The target is the nucleoid-associated protein YbaB from Rhodococcus rhodnii.

Target sequence: MTTPQPAPGAPDIDAIVERVQNQVAVLDQALGDLQGVRGRASSPDGLVTAEVDGNGALVGLWIDDAVARHDAAHVAMLVTQTASRAAADASAHREQLMATFADDFADPPR

Starting antibody Fv, with heavy (HC) and light (LC) chains each numbered sequentially: VH: EVQLVESGGGLVQPGGSLRLSCAASGFTVSDDGVHWVRQAPGKGLEWVAVIFPQIDYTAYADSVKGRFTISADTSKNTAYLQMNSLRAEDTAVYYCARSDFGDSNLLDYWGQGTLVTVSS VL: DIQMTQSPSSLSASVGDRVTITCRASQDISRHLAWYQQKPGKAPKLLIYSASTLQSGVPSRFSGSGSGTDFTLTISSLQPEDFATYYCQQADTPPITFGQGTKVEIK

Modelled complex:
């Protein structure tokens, strides 16, 4: 298959296709990276640790036995607050990725 | 507007005692955390103590454990640092700083500090 | 305790320079890192939390990056008001610990 020589002033189709392919690669990388987003946090006393995914869904929860000195309402509050803080950490991770994506999409690496 | 104002600093002899106050406004001390952080003259920042009244949690740096006590009076929206058995190495500017309960190790607002000098 | 090591301990720069300060944690702290600015005779001021999130009111010339153990504060174009000492602080595991500080001076 031979590539025809472009006429003067005609667009270079191969360069356009390459640029679009590079932009698709950047998008595909960003989607993959977003699937890997995680957030993690611990309670102030260290007795509860939570991990969430990029959607804020809980994917890990670790509770120290010492938490048993507290009643159930206190434990529920610690879990809720810790998970919420983990979600904020995941949001920070996502914001870092989105900033990199915006830069790379506008000026794809080669 | 979140503000913290420290008071109670001064000159004290070694072995003496001093109580620092941290008057808070713009947030509720009972719902959040208050830390004390100190800075010796010309030196860096050293964390000292924290209180989270909502969960009855306090913690101290090893350098001050057994000598310093952090407390809060929620009716006055004020935290305190009782400093006993003071030593020359406790000489520093003492800052209080707020932590939101959700970011318990983050110090988002600071007071202007109060100077404690421990000297013969 | 988690030890925080800042580099450099001081630097001299001109207005308009790009300035980079690094901070290393003795163990993985995820993104739980804060940066503070302290001017002489003043309290520290929070600049960046969660490694890269700017505190409200902080100019966009400040940016932070990193995760795990290695973190960077960057000032893209140094301004006269940026001459100060900068501290990193791990916010992952009590007790809270700070780096030794980096003094940024006018050249």
């Amino acid at each position: 298959m031979t590539t025809p020589q472009p006429a003067p002033g005609a667009p270079d189709i191969d360069a356009i296709v390459e640029r679009v392919q590079n932009q698709v690669a950047v998008l595909d990388q960003a989607l993959g990276d977003l699937q890997g987003v995680r957030g993690r946090a611990s309670s102030p006393d260290g007795l509860v640790t939570a991990e969430v995914d990029g959607n804020g869904a809980l994917v890990g929860l670790w509770i120290d036995d010492a938490v048993a000195r507290h009643d159930a309402a206190h434990v529920a509050m610690l879990v809720t607050q810790t998970a919420s803080r983990a979600a904020a950490d995941a949001s920070a991770h996502r914001e870092q990725l989105m900033a990199t994506f915006a830069d790379d999409f506008a000026d794809p690496p080669r | 507007e979140v503000q913290l104002v420290e008071s109670g600093g001064g000159l004290v002899q070694p072995g003496g005692s001093l109580r620092l106050s941290c008057a808070a406004s713009g947030f509720t001390v009972s719902d959040d955390g208050v830390h004390w952080v100190r800075q010796a003259p010309g030196k860096g920042l050293e964390w000292v103590a924290v209180i989270f009244p909502q969960i009855d949690y306090t913690a101290y740096a090893d350098s001050v454990k057994g000598r310093f006590t952090i407390s809060a009076d929620t009716s006055k929206n004020t935290a305190y640092l009782q400093m006993n058995s003071l030593r020359a190495e406790d000489t520093a500017v003492y800052y209080c700083a707020r932590s939101d309960f959700g970011d318990s190790n983050l110090l988002d607002y600071w007071g202007q500090g109060t100077l404690v000098t421990v000297s013969s | 305790d988690i030890q925080m090591t800042q580099s450099p301990s001081s630097l001299s720069a001109s207005v308009g320079d790009r300035v980079t300060i690094t901070c290393r944690a003795s163990q993985d702290i995820s993104r739980h890192l804060a940066w503070y600015q302290q001017k002489p005779g003043k309290a520290p001021k929070l600049l960046i939390y969660s490694a890269s999130t700017l505190q409200s009111g902080v100019p966009s010339r400040f940016s932070g990056s990193g995760s795990g153990t290695d973190f960077t504060l960057t000032i893209s174009s140094l301004q006269p008001e940026d001459f100060a000492t900068y501290y990193c602080q791990q916010a992952d595991t009590p007790p809270i610990t700070f780096g030794q500080g980096t003094k940024v001076e006018i050249k």

All structures and outcomes here are computational predictions, untested by experiment.

## Round 1: HC 53 and 57

Changing HC proline 53 to leucine and HC tyrosine 57 to phenylalanine raises predicted affinity, and the variant becomes the parent, the design on which further substitutions are made. Phe57 lies against target Pro44 and Asp45 as tyrosine does, so the hydroxyl seems dispensable. Neither residue at HC 53 makes steady target contact. Elsewhere, LC Arg31 gains packing against target Ala92 and Gln96. Neither substitution can be credited alone.

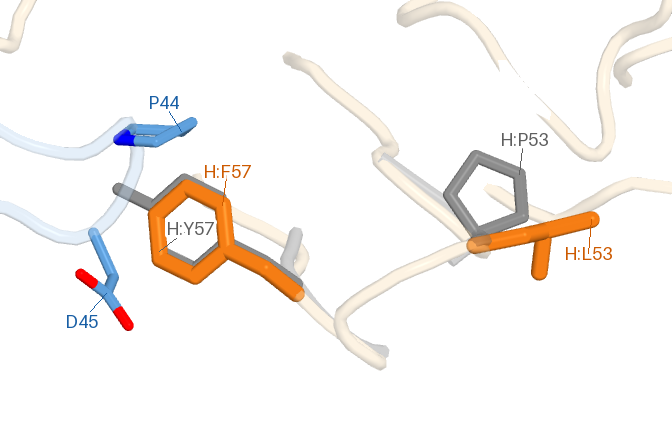
HC tyrosine 57 to phenylalanine and proline 53 to leucine, with old side chains gray, new ones orange, and target Pro44 and Asp45 blue. Only one of the repeated predictions is pictured each time, with dashes for its possible hydrogen bonds; the text counts only contacts that most of the models share.

## Round 2: HC 52 and 104, LC 31

With HC phenylalanine 52 to proline, HC serine 104 to asparagine and LC arginine 31 to lysine, the design underperforms its parent in silico. Arg31 hydrogen bonds to the target's Arg38 backbone, forms a salt bridge with its Asp89 and rests against its Ala92, His93 and Gln96. Lysine only grazes Gln96, and the binder shifts position. Charge alone may not replace arginine's broad guanidinium group, though the HC substitutions could also contribute.

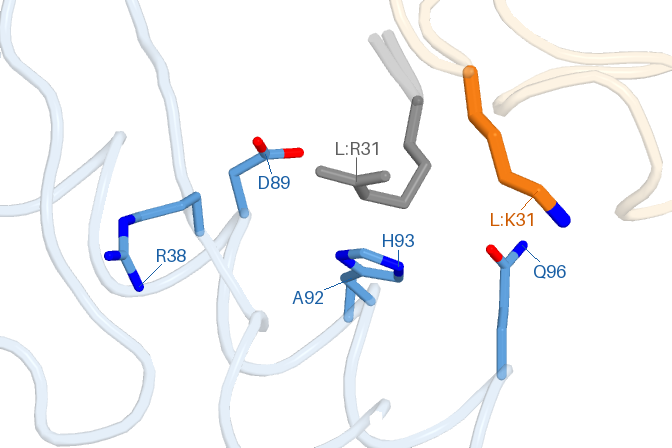
LC arginine 31 to lysine, with target Arg38, Asp89, Ala92, His93 and Gln96.

## Round 3: HC 101, LC 30 and 31

The substitutions are HC phenylalanine 101 to tyrosine, LC serine 30 to arginine and LC arginine 31 to leucine. Predicted affinity falls steeply. The variant cannot be placed reliably on the target, so its contacts are unknown. In the parent, LC Ser30 and Arg31 both engage target Asp89, and replacing both partners of that carboxylate is a plausible cause.

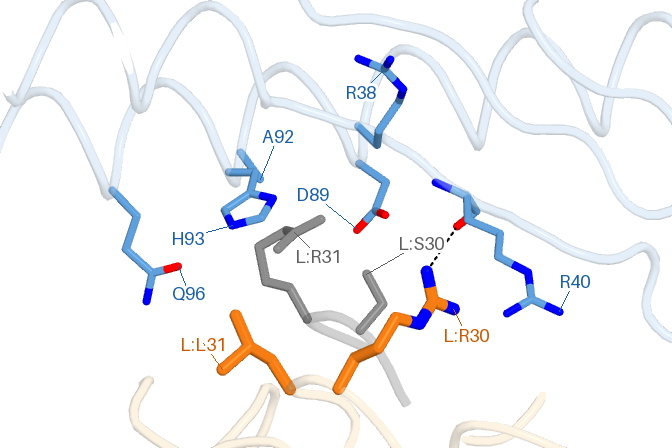
LC arginine 31 to leucine and serine 30 to arginine, with target residues including Arg38, Arg40 and Asp89.

## Round 4: HC 103, LC 31

Pairing HC aspartate 103 to tyrosine with LC arginine 31 to histidine lowers predicted affinity. Tyr103 trades a salt bridge with target Arg85 for simple packing. The shorter His31 hydrogen bonds to target Asp89 and touches target His93, but lacks arginine's salt bridge and its bond to the target backbone. Either set of losses could matter.

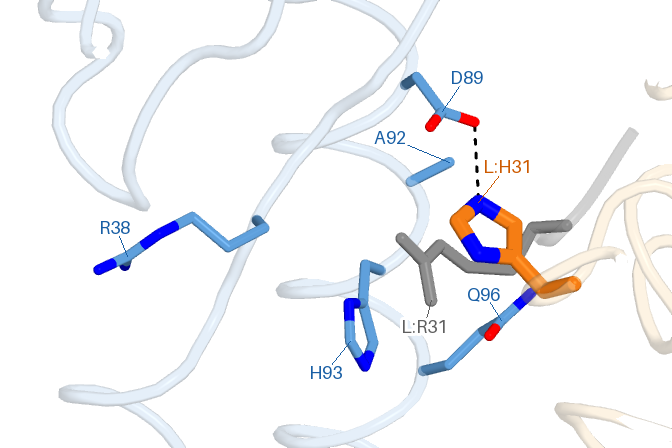
LC arginine 31 to histidine, with target residues including Arg38, Asp89 and His93.

## Round 5: HC 103

HC aspartate 103 to glutamate outperforms the parent in silico and is kept. The charge is the same, but the longer side chain only brushes target Arg85, where aspartate forms a salt bridge. The contacts do not explain this gain.

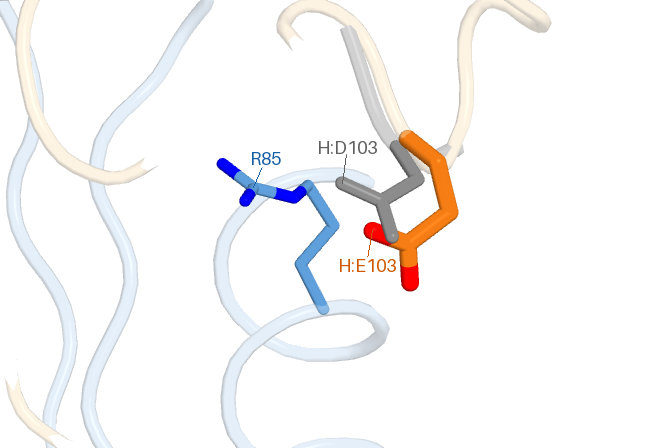
HC aspartate 103 to glutamate, beside target Arg85.

## Round 6: HC 104, LC 28 and 32

This round combines HC serine 104 to alanine, LC aspartate 28 to threonine and LC histidine 32 to tyrosine, and predicted affinity falls. Tyr32 hydrogen bonds to target Asp89 but gives up histidine's bond to the backbone of target Arg40, while LC Ser30 loses its own bond to Asp89. The larger ring may disturb this polar network, although its effect is not isolated. Ala104 still meets target Pro44, and Thr28 makes no lasting contact.

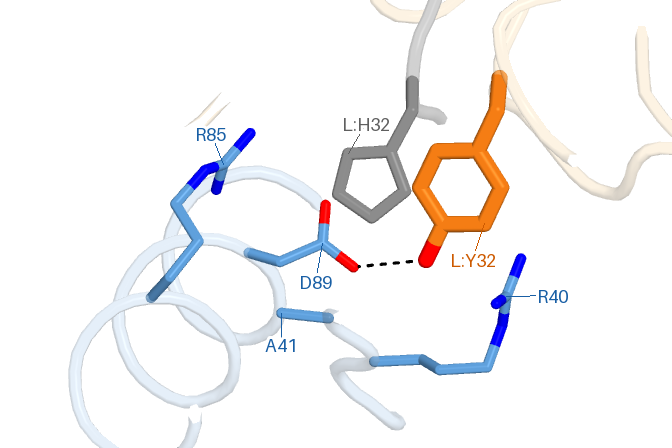
LC histidine 32 to tyrosine, with target Arg40, Ala41, Arg85 and Asp89.

## Round 7: HC 102

With HC glycine 102 to aspartate, predicted affinity rises, giving a new parent. Glycine skims target Arg85, and aspartate skims both it and target Gln81. Next door, HC Phe101 gains contact with target Met77. Replacing a flexible glycine may steady this loop, CDR-H3.

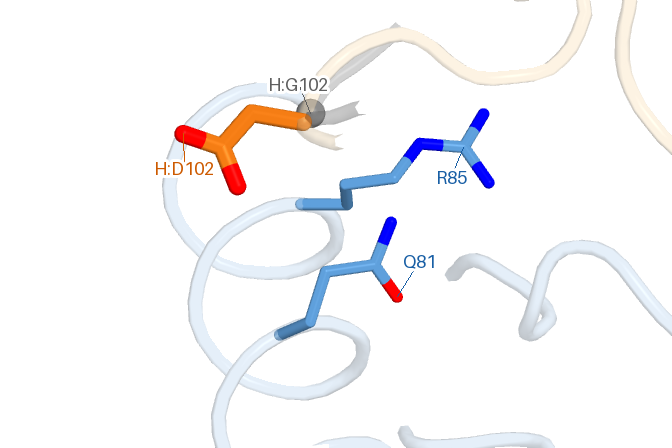
HC glycine 102 to aspartate, near target Gln81 and Arg85.

## Round 8: HC 101, 102 and 104

A variant carrying HC phenylalanine 101 to leucine, aspartate 102 to tyrosine and serine 104 to proline underperforms in silico. Phe101 spans target Pro44, Met77 and Gln81, and its backbone hydrogen bonds to Gln81. Leucine retains only the Gln81 packing. Tyr102 reaches target Ser84 and Pro104 adds target Arg85, so the cost may lie in the lost aromatic surface or in proline's constraint on the loop.

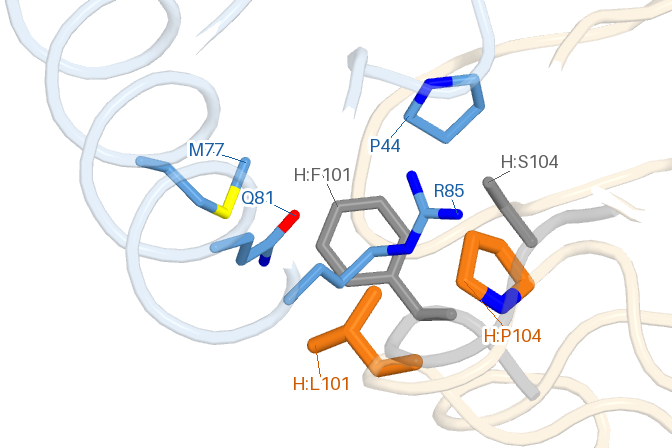
HC phenylalanine 101 to leucine and serine 104 to proline, with target Pro44, Met77, Gln81 and Arg85.

## Round 9: LC 50

LC serine 50 to glutamate lowers predicted affinity. Serine makes only glancing contact with target Ala92, whereas glutamate brings a negative charge close to target Asp89. Repulsion between the carboxylates is the likely explanation.

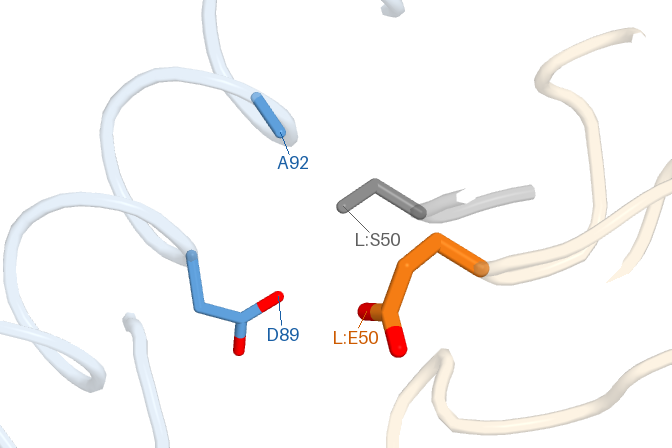
LC serine 50 to glutamate, near target Asp89 and Ala92.

## Round 10: HC 55 and 104, LC 28

After HC isoleucine 55 to methionine, HC serine 104 to arginine and LC aspartate 28 to glutamate, the design underperforms in silico by a wide margin. Arg104 keeps contact with target Pro44 but puts a positive charge beside target Arg85. Glu28 loses the salt bridge and hydrogen bond that Asp28 makes with target Arg40 in this parent, and Met55 exchanges target Leu78 for Met77. Repulsion and lost charge pairing may add up.

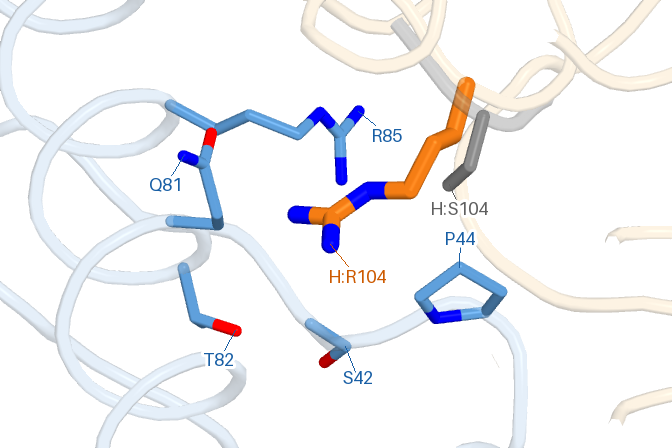
HC serine 104 to arginine, with target residues including Pro44, Gln81 and Arg85.

## Round 11: HC 104, LC 29

HC serine 104 to threonine comes with LC isoleucine 29 to leucine. Predicted affinity rises, and both are carried forward. Threonine preserves the hydroxyl and the contact with target Pro44, adding a methyl group that may suit that nonpolar ring. LC 29 goes from faint contact with target Arg40 to a hydrogen bond through its own backbone. Either could account for the gain.

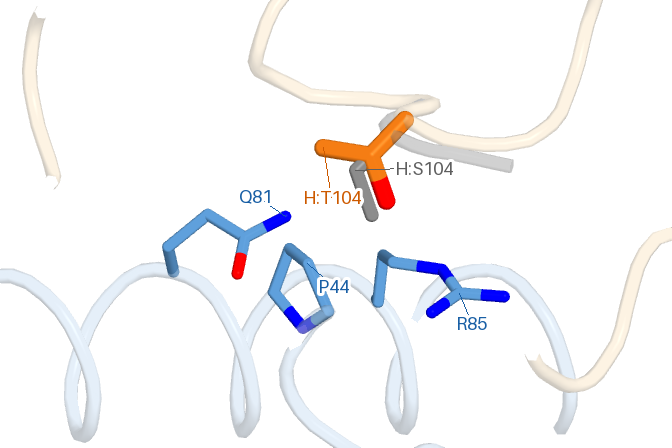
HC serine 104 to threonine, with target Pro44, Gln81 and Arg85.

## Round 12: HC 102

HC aspartate 102 to alanine leaves predicted affinity about level, and the parent stays. Both residues only graze target Gln81 and Arg85. This suggests that the gain in round 7 owes more to replacing glycine than to adding charge.

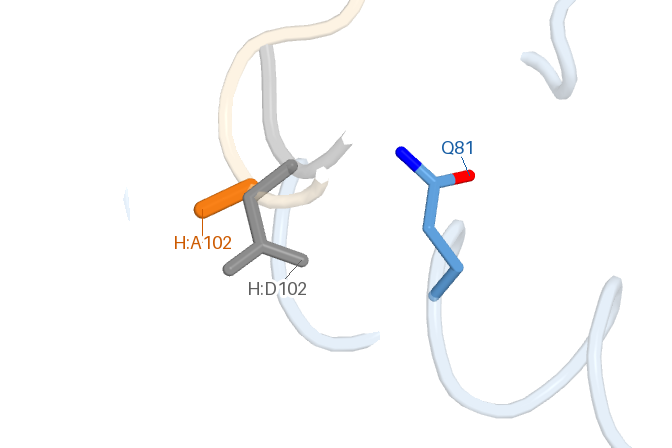
HC aspartate 102 to alanine, near target Gln81.

## Round 13: HC 105

Changing HC asparagine 105 to glutamine gives a design that underperforms in silico. A marginal contact with target Arg85 disappears, as does the bond from LC Leu29 to target Arg40, yet HC Glu103 gains a salt bridge with Arg85. These mixed changes offer no clear explanation.

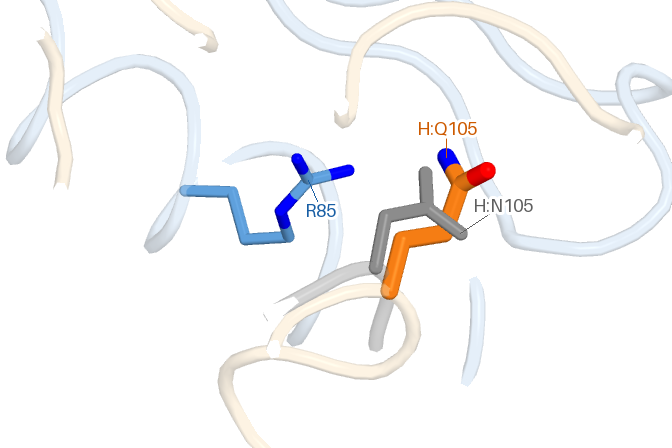
HC asparagine 105 to glutamine, with target Arg85.

## Round 14: LC 32

With LC histidine 32 to glycine, predicted affinity falls sharply, and no trustworthy model of the complex emerges. In the parent, histidine hydrogen bonds to the backbone of target Arg40 and leans against target Asp89. Glycine has no side chain for either job and may also loosen the loop. As a lone substitution, this is good evidence that His32 anchors the modelled interface.

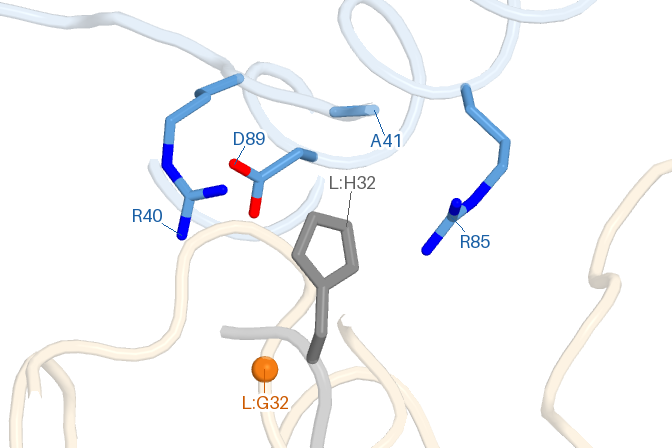
LC histidine 32 to glycine, overlaid on the parent's pose, with target Arg40, Ala41, Arg85 and Asp89.

## Round 15: HC 52

HC phenylalanine 52 to tyrosine roughly matches the parent in silico and is not kept. Tyrosine settles against target Pro44, which phenylalanine does not steadily contact in this parent, and HC Thr104 gains a hydrogen bond to target Arg85. Extra contacts need not raise predicted affinity.

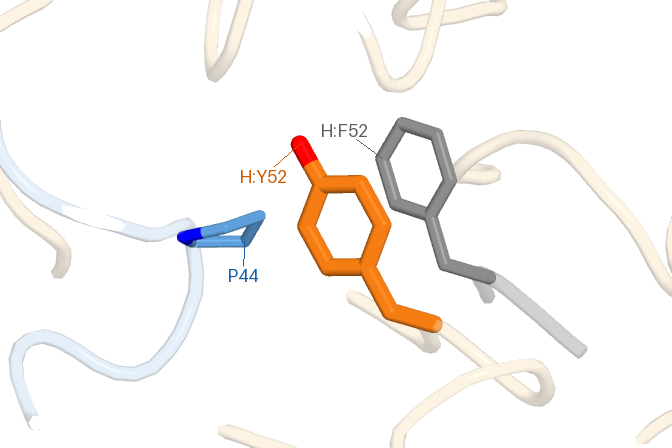
HC phenylalanine 52 to tyrosine, beside target Pro44.

## Round 16: LC 30

The substitution is LC serine 30 to lysine, and predicted affinity falls. Serine hydrogen bonds to target Asp89. Lysine, despite its complementary charge, lies against target Arg40 instead, and Arg40 loses its salt bridge with LC Asp28 and its bond to LC Leu29. A small hydroxyl seems to fit this network better than a long cation.

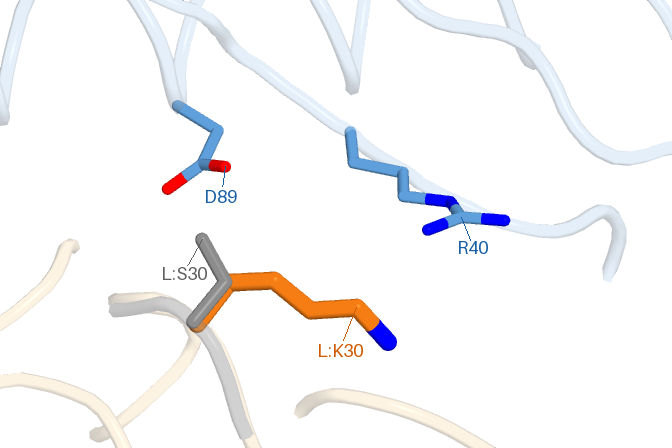
LC serine 30 to lysine, with target Arg40 and Asp89.

## Round 17: HC 52, LC 53

Together, HC phenylalanine 52 to tyrosine and LC threonine 53 to serine leave predicted affinity essentially unchanged, so the parent stands. The new contacts of round 15 reappear. Neither residue at LC 53 steadily touches the target, which fits the lack of effect.

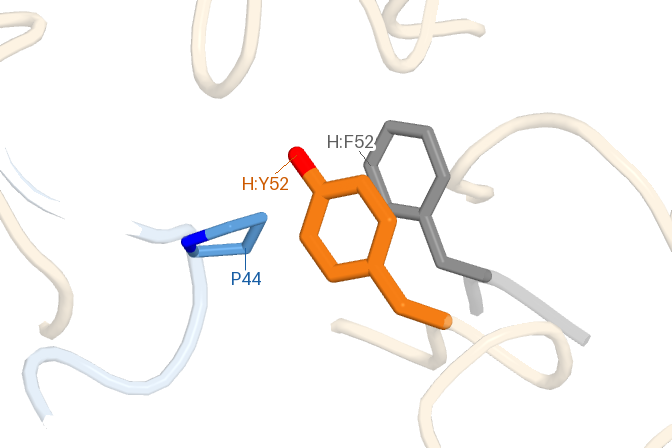
HC phenylalanine 52 to tyrosine, with target Pro44.

## Round 18: HC 52, LC 29 and 94

The combination of HC phenylalanine 52 to tyrosine, LC leucine 29 to isoleucine and LC proline 94 to threonine outperforms the parent in silico and is kept. Pro94 only brushes target Pro44 and cannot donate a hydrogen bond, whereas Thr94 bonds to that residue's backbone. Tyr52 again meets Pro44, and HC Thr104 bonds to target Arg85, while target Arg40 loses its bond to LC 29 and its salt bridge with LC Asp28. Since Tyr52 alone is neutral, Thr94 is a plausible contributor, but it is never tested separately.

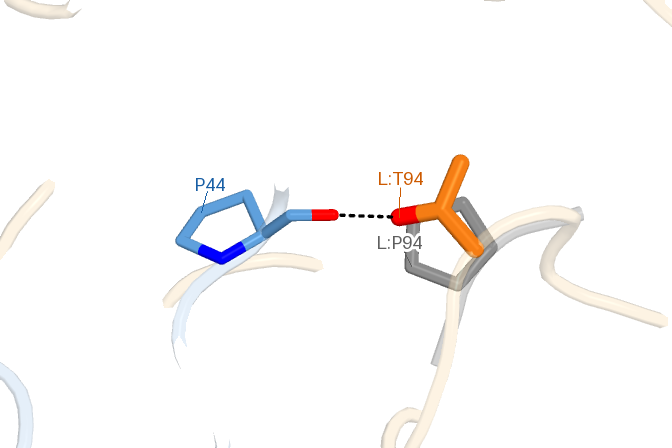
LC proline 94 to threonine, beside target Pro44.

## What the target wants

The round 18 design is the best overall and far outperforms the start in silico. Its new residues are HC Tyr52, Leu53, Phe57, Asp102, Glu103 and Thr104, and LC Thr94.

Final sequence: VH: EVQLVESGGGLVQPGGSLRLSCAASGFTVSDDGVHWVRQAPGKGLEWVAVIYLQIDFTAYADSVKGRFTISADTSKNTAYLQMNSLRAEDTAVYYCARSDFDETNLLDYWGQGTLVTVSS VL: DIQMTQSPSSLSASVGDRVTITCRASQDISRHLAWYQQKPGKAPKLLIYSASTLQSGVPSRFSGSGSGTDFTLTISSLQPEDFATYYCQQADTTPITFGQGTKVEIK

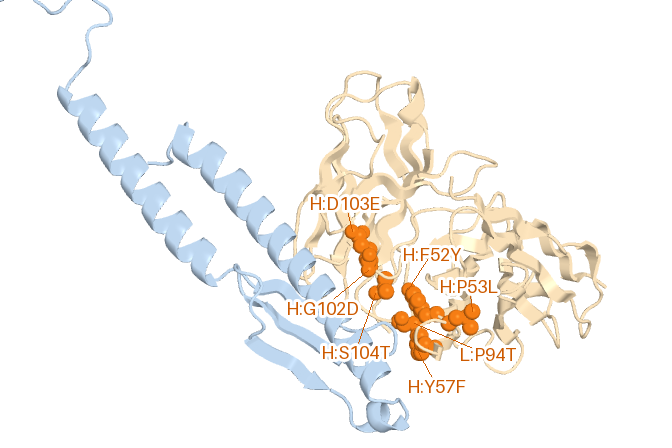
The final complex, with the target pale blue, the binder pale orange and side chains that differ from the start as orange spheres.

The predictions favor a binder that covers two patches. Against the target's charged Arg38, Arg40 and Asp89, they favor a precise polar network: a small hydroxyl at LC 30, arginine at LC 31 and histidine at LC 32, with LC Asp92 pairing with Arg40. The evidence for Arg31 is less direct, because it is only ever replaced alongside other residues.

Around target Pro44, Met77, Leu78 and Gln81, the favored designs offer nonpolar surface, with aromatic rings at HC 57 and 101 and isoleucine at HC 55. They also carry threonines at HC 104 and LC 94, glutamate at HC 103, and aspartate or alanine in place of glycine at HC 102.

The predictions argue against removing the ring at LC 32, putting a long cation at LC 30, or bringing like charges together, as with an acid at LC 50 near target Asp89 or, less certainly, arginine at HC 104 beside target Arg85.